Designing a Minibinder Against a Mycobacterial DUF559 Protein

The target is a DUF559 domain-containing protein from Mycobacterium, and the sequence shown may be one domain of it.

Target: MTTLARTAFDLARQLAIREAVARLDALKRATPFSIEDVLLIARQHPGARGLRQLRAVLARVDPGAASPKETWLRLLLVDAGFPAPQTQIPVVANYRTVALLDMGWPLFRVAVEYDGDQHRTSRRQYVRDMRRLQELEELGWIIIRVIGEDRPEDIVRKTREALQRRGYRDTYTTHATGRGA

Starting binder, a helical minibinder of 74 residues: MSPKLFQDANDIFIKLVKDNHNPEAIENFGDNEEFKEVLAKMSPADRERVLRQFRGYARYFREHPEALEDLAKR

Predicted structure:
């Protein structure tokens, strides 16, 4: 058992779920720990408080989230009922990596990007970003860009619409054209 | 991170989805020999990332088997 696994065990039981996931994402990204080791500690403490939450937190940890904002966005998508998105997705064309996408679903070629602070973006960086997005579109990707001002329900709606264009189904939308039942 | 290995894993999973009509086959994706070979070449961290995603898809198809049937026709 590592000290990191014990720390993850304690944090996952003690913090609110969203905060616990963000902390464990950051911890695991910085210094990898084994989810299995944390589960082993849980088995050794069957009466410990918060074990249900621990399992929920561990199921949601993904060290590919590069910031708490990416963790928040990923959890929003998971809590909306989408399949867990993959993080840090390389898009490869012509033997080079075109982009490293924040999160998304390669099965559907839909990605969701948290658009960070652009106040310091140079014109040259802006042009490179536009060319990257154009290349991704030409490769068949739908890219949903999210900023801090976006409302959660709008993010979820845009994501569902993009996924549905690519064959995603859920029970409420399988027989509908975007209207409630 | 190896972009090629990651793309190979995704391609194998997409083929599994298109070739199968029942969620149990998708849920047992880890038994697929092609997956095992690709995953064995990955670092433990990359392997965990890939497995987490594919378990999410497997859960999705378990809960929504109609989507699996539709995608298998594509």
């Amino acid at each position: 058992m590592t000290t990191l696994a014990r720390t993850a065990f304690d944090l996952a039981r003690q913090l609110a779920i969203r905060e616990a996931v963000a902390r464990l994402d950051a911890l695991k990204r910085a210094t990898p720990f084994s989810i299995e080791d944390v589960l082993l500690i849980a088995r050794q403490h069957p009466g410990a408080r918060g074990l249900r939450q621990l399992r929920a937190v561990l199921a949601r940890v993904d060290p590919g989230a590069a910031s708490p904002k990416e963790t928040w966005l990923r959890l929003l998508l998971v809590d909306a009922g989408f399949p867990a998105p993959q993080t840090q997705i390389p898009v490869v064309a012509n033997y080079r990596t075109v982009a490293l996408l924040d999160m998304g679903w390669p099965l559907f070629r839909v990605a969701v990007e948290y658009d960070g602070d652009q106040h310091r973006t140079s014109r040259r960086q802006y042009v490179r970003d536009m060319r990257r997005l154009q290349e991704l579109e030409e490769l068949g990707w739908i890219i949903i860009r999210v900023i801090g001002e976006d409302r959660p329900e709008d993010i979820v709606r845009k994501t569902r619409e993009a996924l549905q264009r690519r064959g995603y189904r859920d029970t409420y939308t399988t027989h509908a054209t975007g209207r409630g039942a | 991170m190896s972009p090629k290995l990651f793309q190979d894993a995704n391609d194998i999973f997409i083929k599994l989805v298109k070739d199968n009509h029942n969620p149990e086959a998708i849920e047992n994706f880890g038994d697929n020999e092609e997956f095992k070979e690709v995953l064995a070449k990955m670092s433990p961290a990359d392997r965990e990332r890939v497995l987490r995603q594919f378990r999410g898809y497997a859960r999705y198809f378990r809960e929504h088997p109609e989507a699996l049937e539709d995608l298998a026709k594509r």

The site spans strands, loops and a short helical segment of the target. Initially, binder helix 1 lies against target Pro90, Val92, Pro106 and Leu107, helix 4 crosses the surface around Pro83 and Gln86, and helix 5 meets Phe108, Gly167 and Arg169. All structures and binding outcomes here come from computer models, not measurements. Each variant is built on and compared with the template, the best design so far.

With E63A and H64N, predicted binding improves. Binder position 63 has no stable target contact in either form. His64 rests against target Asp170 and Thr171 and hydrogen-bonds to the Thr171 backbone, whereas Asn64 packs and bonds with Thr171 alone. A compact amide may suit this polar loop, though the substitutions cannot be credited separately. Both enter the template.

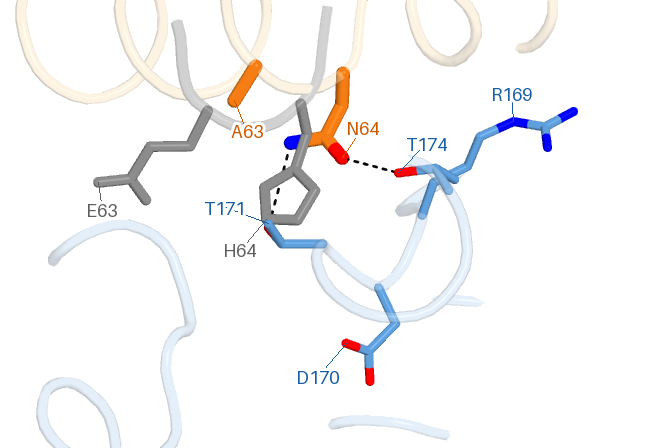
H64N and E63A near target Asp170 and Thr171, with old side chains gray, new ones orange and target residues blue. Dashes in these pictures mark polar contacts in a single prediction; the text counts only contacts that most of the models share.

E33P and G56A push modeled binding sharply upward. Binder position 33 stays off the target, but Ala56 settles against target Pro83 and Ala84, where glycine made no lasting contact. Binder Arg49, Arg52 and Gln53 also gain hydrogen bonds to the target backbone. The methyl group plausibly fills a small gap and steadies helix 4, while Pro33 may stiffen the fold. Both are carried forward.

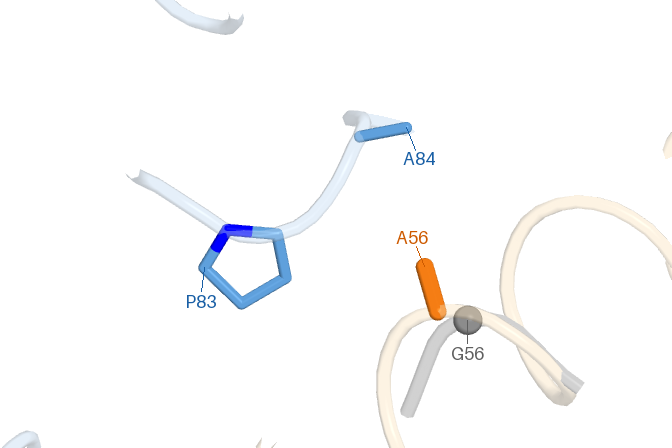
G56A beside target Pro83 and Ala84.

Checked in silico, Q53F with A56I looks like a major downgrade. Binder Gln53 hydrogen-bonds to target Gln86 and the backbone of Ala84 and Gly104. Phenylalanine still lies against Pro85 and Gln86 but cannot supply those bonds. Binder Ile56 keeps target Pro83 and loses Ala84. Unpartnered polar groups and crowding are both plausible causes, and the template stands.

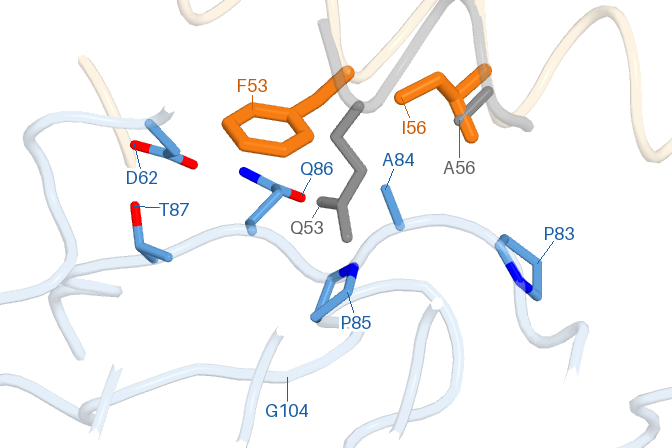
Q53F and A56I with target Pro83 through Thr87 and Gly104.

Q7M with E66Q gives a likely poorer binder than the template. Binder Met7 still touches target Val92 but lacks the hydrogen bond from Gln7 to its backbone. Binder Gln66 contacts target Arg169 as glutamate did, without the complementary charge. Either loss could matter, as could a rearrangement of the bonds made by binder Gln53. Neither substitution is kept.

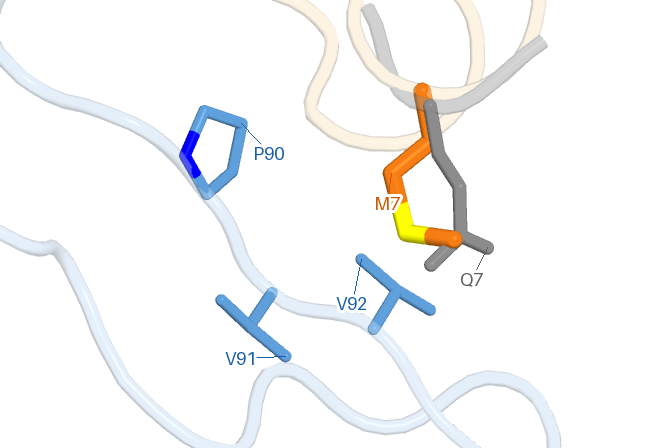
Q7M beside target Pro90, Val91 and Val92.

With K4S and Y60W, predicted binding weakens greatly. Binder position 4 only grazes target Val92 either way. Tyr60 packs against target Pro83 and Tyr168 and hydrogen-bonds to the Arg169 backbone. Tryptophan keeps the packing and reaches target Tyr172 but forfeits the bond, while binder Gln53 loses its backbone bonds. The larger ring may displace helix 4. The template is unchanged.

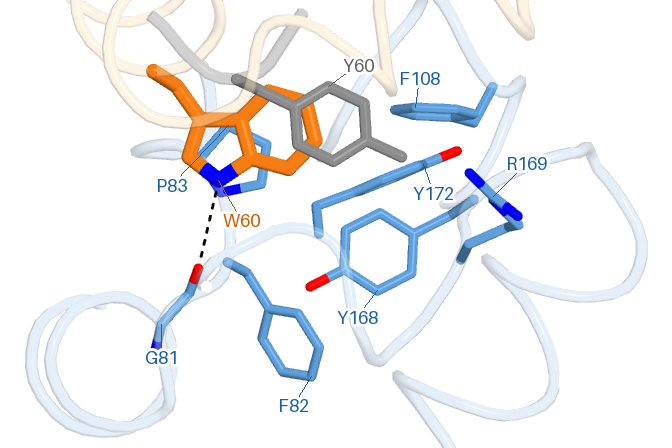
Y60W among target Pro83, Tyr168, Arg169 and Tyr172.

A56M and A67Q drive computed binding steeply downward. Binder Gln67 keeps alanine's contact with target Arg169, bonds to its backbone and reaches Tyr168. However, binder Met56 loses target Pro83, and Gln53 loses its hold on Ala84 and Pro85. Together with the isoleucine result, this suggests little room at position 56. The pair is discarded.

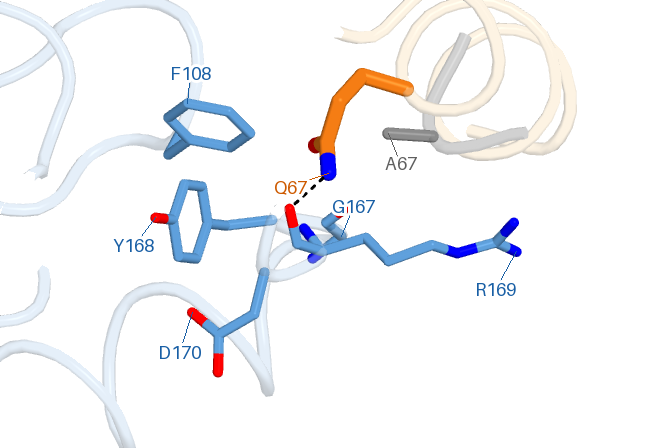
A67Q near target Tyr168 and Arg169.

In silico, Q53T with A56S looks like an even trade. Binder Thr53 gives up target Gly104 but hydrogen-bonds to the backbone of Ala84, Pro85 and Gln86. Binder Ser56 preserves alanine's packing and adds a bond to the Ala84 backbone. Small hydroxyl side chains apparently suit this exposed backbone, but with no net gain the template stays.

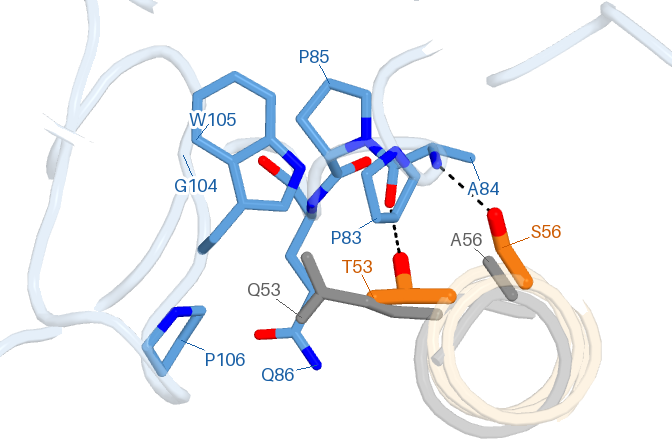
Q53T and A56S along target Pro83 through Gln86.

K4V with Y57N yields a likely far poorer binder. In the template, binder Lys4 is peripheral, while Tyr57 packs against target Trp105 and Leu107 and hydrogen-bonds to the Leu107 backbone. The variant has no reliably modeled placement, so its contacts are unknown. Asparagine lacks the ring's reach and nonpolar surface, making Y57N the stronger suspect. Neither substitution is retained.

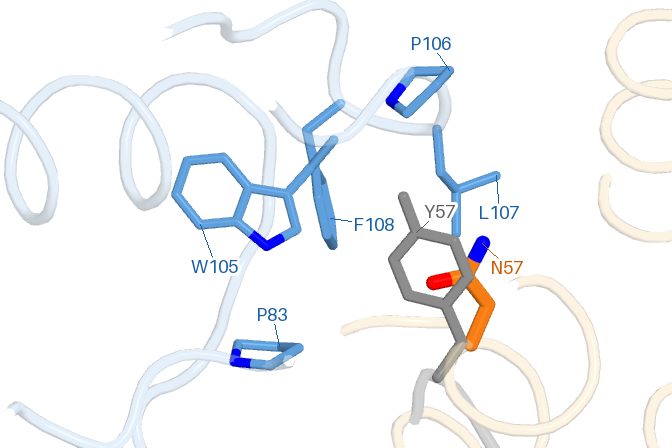
Y57N with target Trp105, Pro106 and Leu107.

With P3K and Y57E, predicted binding falls heavily, and again the model cannot place the binder with confidence. The template's Pro3 rests on target Pro90, a fit lysine may disturb. Glutamate at binder position 57 would bring a charge to the nonpolar surface of target Trp105 and Leu107, which is probably costly. The template remains.

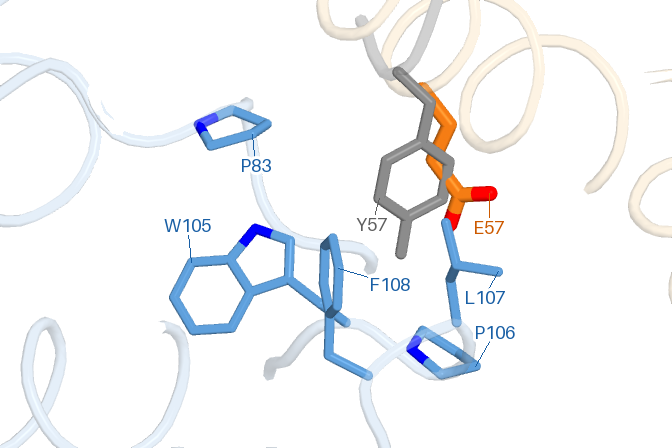
Y57E with target Trp105, Leu107 and Phe108.

F6N and N10W send modeled binding far downward. Binder Asn6 trades phenylalanine's packing on target Pro90 for a hydrogen bond to Gln86. Binder Trp10 retains asparagine's Gln86 bond and Pro106 contact and adds Leu107, yet binder Gln7 and Val17 lose target Val92 and Leu107, respectively. The bulky ring may lever helix 1 away. Both are dropped.

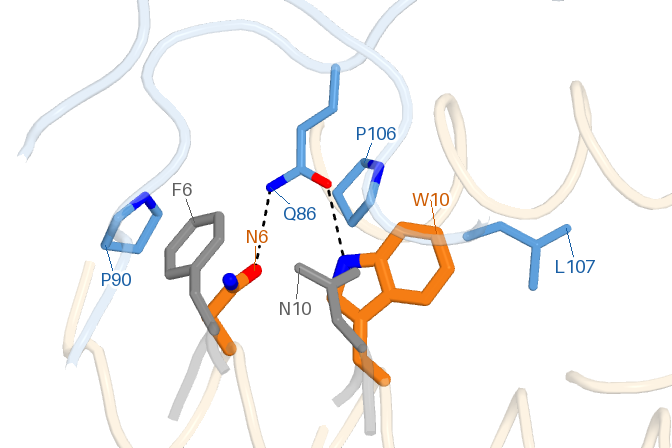
N10W and F6N near target Gln86, Pro90, Pro106 and Leu107.

Tested computationally, F6I with I14T looks like an upgrade. Binder Ile6 packs on target Pro90 and binder Thr14 on Leu107, just as their predecessors did, while binder Arg49 loses backbone bonds to target Thr87 and Gln88. These contacts do not explain the gain, although smaller side chains might seat helix 1 more comfortably. Both join the template.

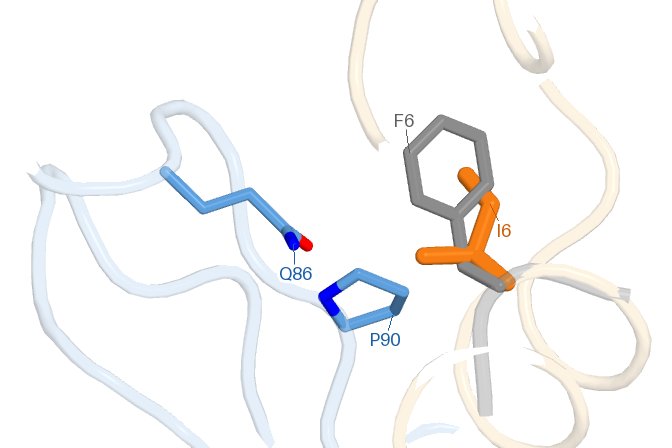
F6I beside target Gln86 and Pro90.

N10I with Y60W is predicted to bind far less well than the new template. Binder Ile10 keeps target Pro106 but cannot hydrogen-bond to Gln86. Trp60 again packs against target Pro83 and Tyr168 without bonding to the Arg169 backbone. Both positions preserve packing while sacrificing a polar link, which may explain the drop. Neither is adopted.

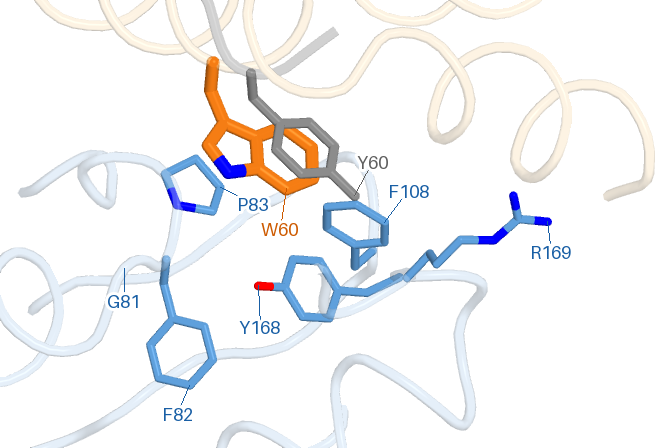
Y60W with target Pro83, Tyr168 and Arg169.

With N10L and R74Q, predicted binding weakens markedly. Binder Leu10 also retains target Pro106 and loses the Gln86 bond, and binder Gln7 comes off target Val92. Binder position 74 merely brushes the target around Arg166 and Gly167 in either form, so position 10 is the likelier cause. The template is kept.

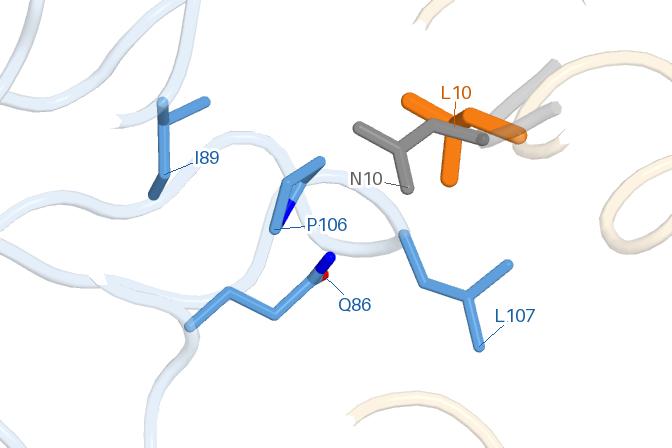
N10L among target Gln86, Ile89, Pro106 and Leu107.

N10S and R74Y move computed binding downward. Binder Ser10 scarcely reaches target Gln86 and Pro106, while binder Tyr74 gains packing on target Arg166 and Gly167. Serine seems too short, and since tryptophan kept the Gln86 bond in a much poorer variant, position 10 probably needs asparagine's size as well as its polarity. This pair is set aside.

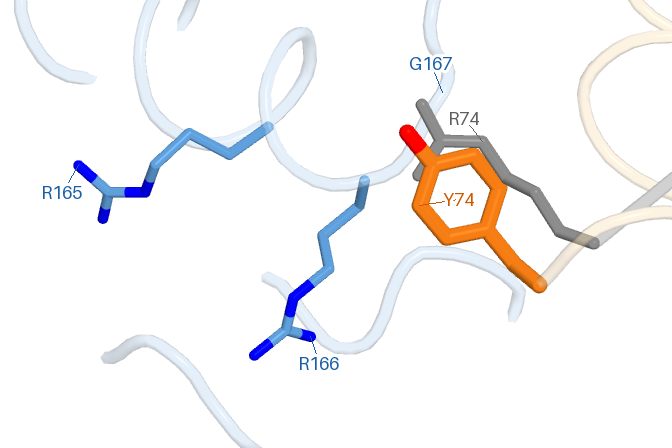
R74Y beside target Arg165, Arg166 and Gly167.

Checked in silico, Y57R with L71R looks like a severe downgrade, with no dependable bound arrangement. The substitutions remove binder Tyr57 from target Trp105 and Leu107, and binder Leu71 from target Phe108 and Gly167. Charged, flexible arginines are probably poor replacements on these largely nonpolar surfaces. The template holds.

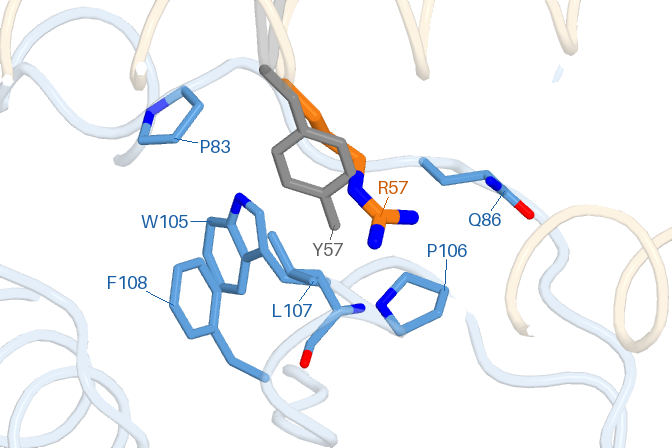
Y57R near target Trp105 and Leu107, with the variant overlaid on the template's pose.

R52K with D70S gives a binder likely on par with the template. Binder Lys52 exchanges arginine's salt bridge to target Asp62 for a hydrogen bond to the Val61 backbone, and binder Ser70 gives up aspartate's salt bridge to target Arg169. These ion pairs may contribute little, or new contacts from binder Arg49 and Tyr60 may compensate. The template is unchanged.

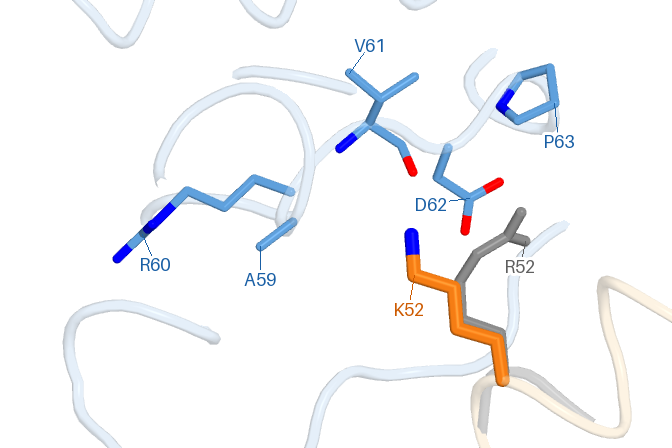
R52K near target Val61 and Asp62.

With K4L and Q53S, predicted binding holds steady. Binder Leu4 finds target Tyr95, where lysine only skimmed Val92. Binder Ser53 keeps packing and bonding with target Gln86 but loses Ala84, Pro85 and Gly104. Glutamine's full network thus seems dispensable, though Leu4 could be offsetting a loss. Neither is carried forward.

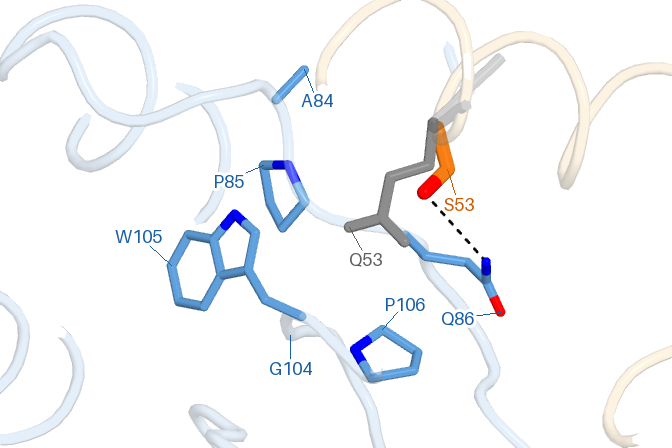
Q53S near target Ala84, Pro85, Gln86 and Gly104.

The best design overall carries F6I, I14T, E33P, G56A, E63A and H64N. It has a confidently modeled interface and is predicted to bind far better than the starting binder.

Final binder: MSPKLIQDANDIFTKLVKDNHNPEAIENFGDNPEFKEVLAKMSPADRERVLRQFRAYARYFRANPEALEDLAKR

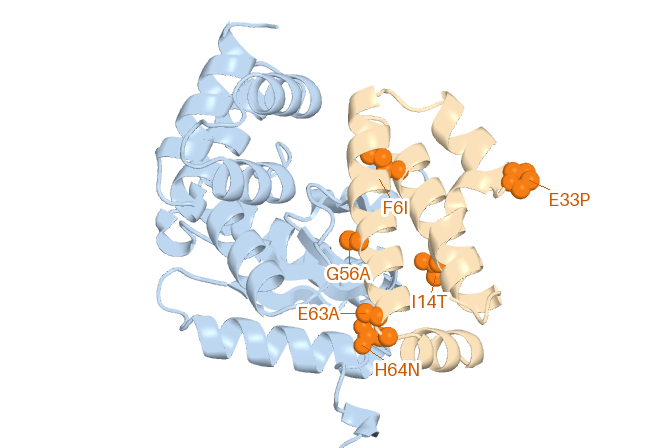
The final complex, with the target pale blue, the binder pale orange and side chains that differ from the start as orange spheres.

Because substitutions come in pairs, preferences at single positions remain inferences. The predictions favor an interface carried by binder helix 4, with Tyr57 against target Trp105 and Leu107, and Tyr60 against Pro83 and Tyr168, each also bonding to the target backbone. Binder position 56 needs a small side chain, alanine or serine, beside target Pro83 and Ala84. Position 53 suits a hydrogen-bonding residue, such as glutamine, threonine or serine, near target Gln86.

On helix 1, the models favor Asn10 between target Gln86 and Pro106, Gln7 at the Val92 backbone, and the pairing of Ile6 on Pro90 with Thr14 on Leu107. The salt bridges from binder positions 52 and 70 appear negotiable. The predictions argue against polar or charged replacements for Tyr57, tryptophan at 60, bulk at 56, phenylalanine at 53, and hydrophobic or undersized side chains at 10.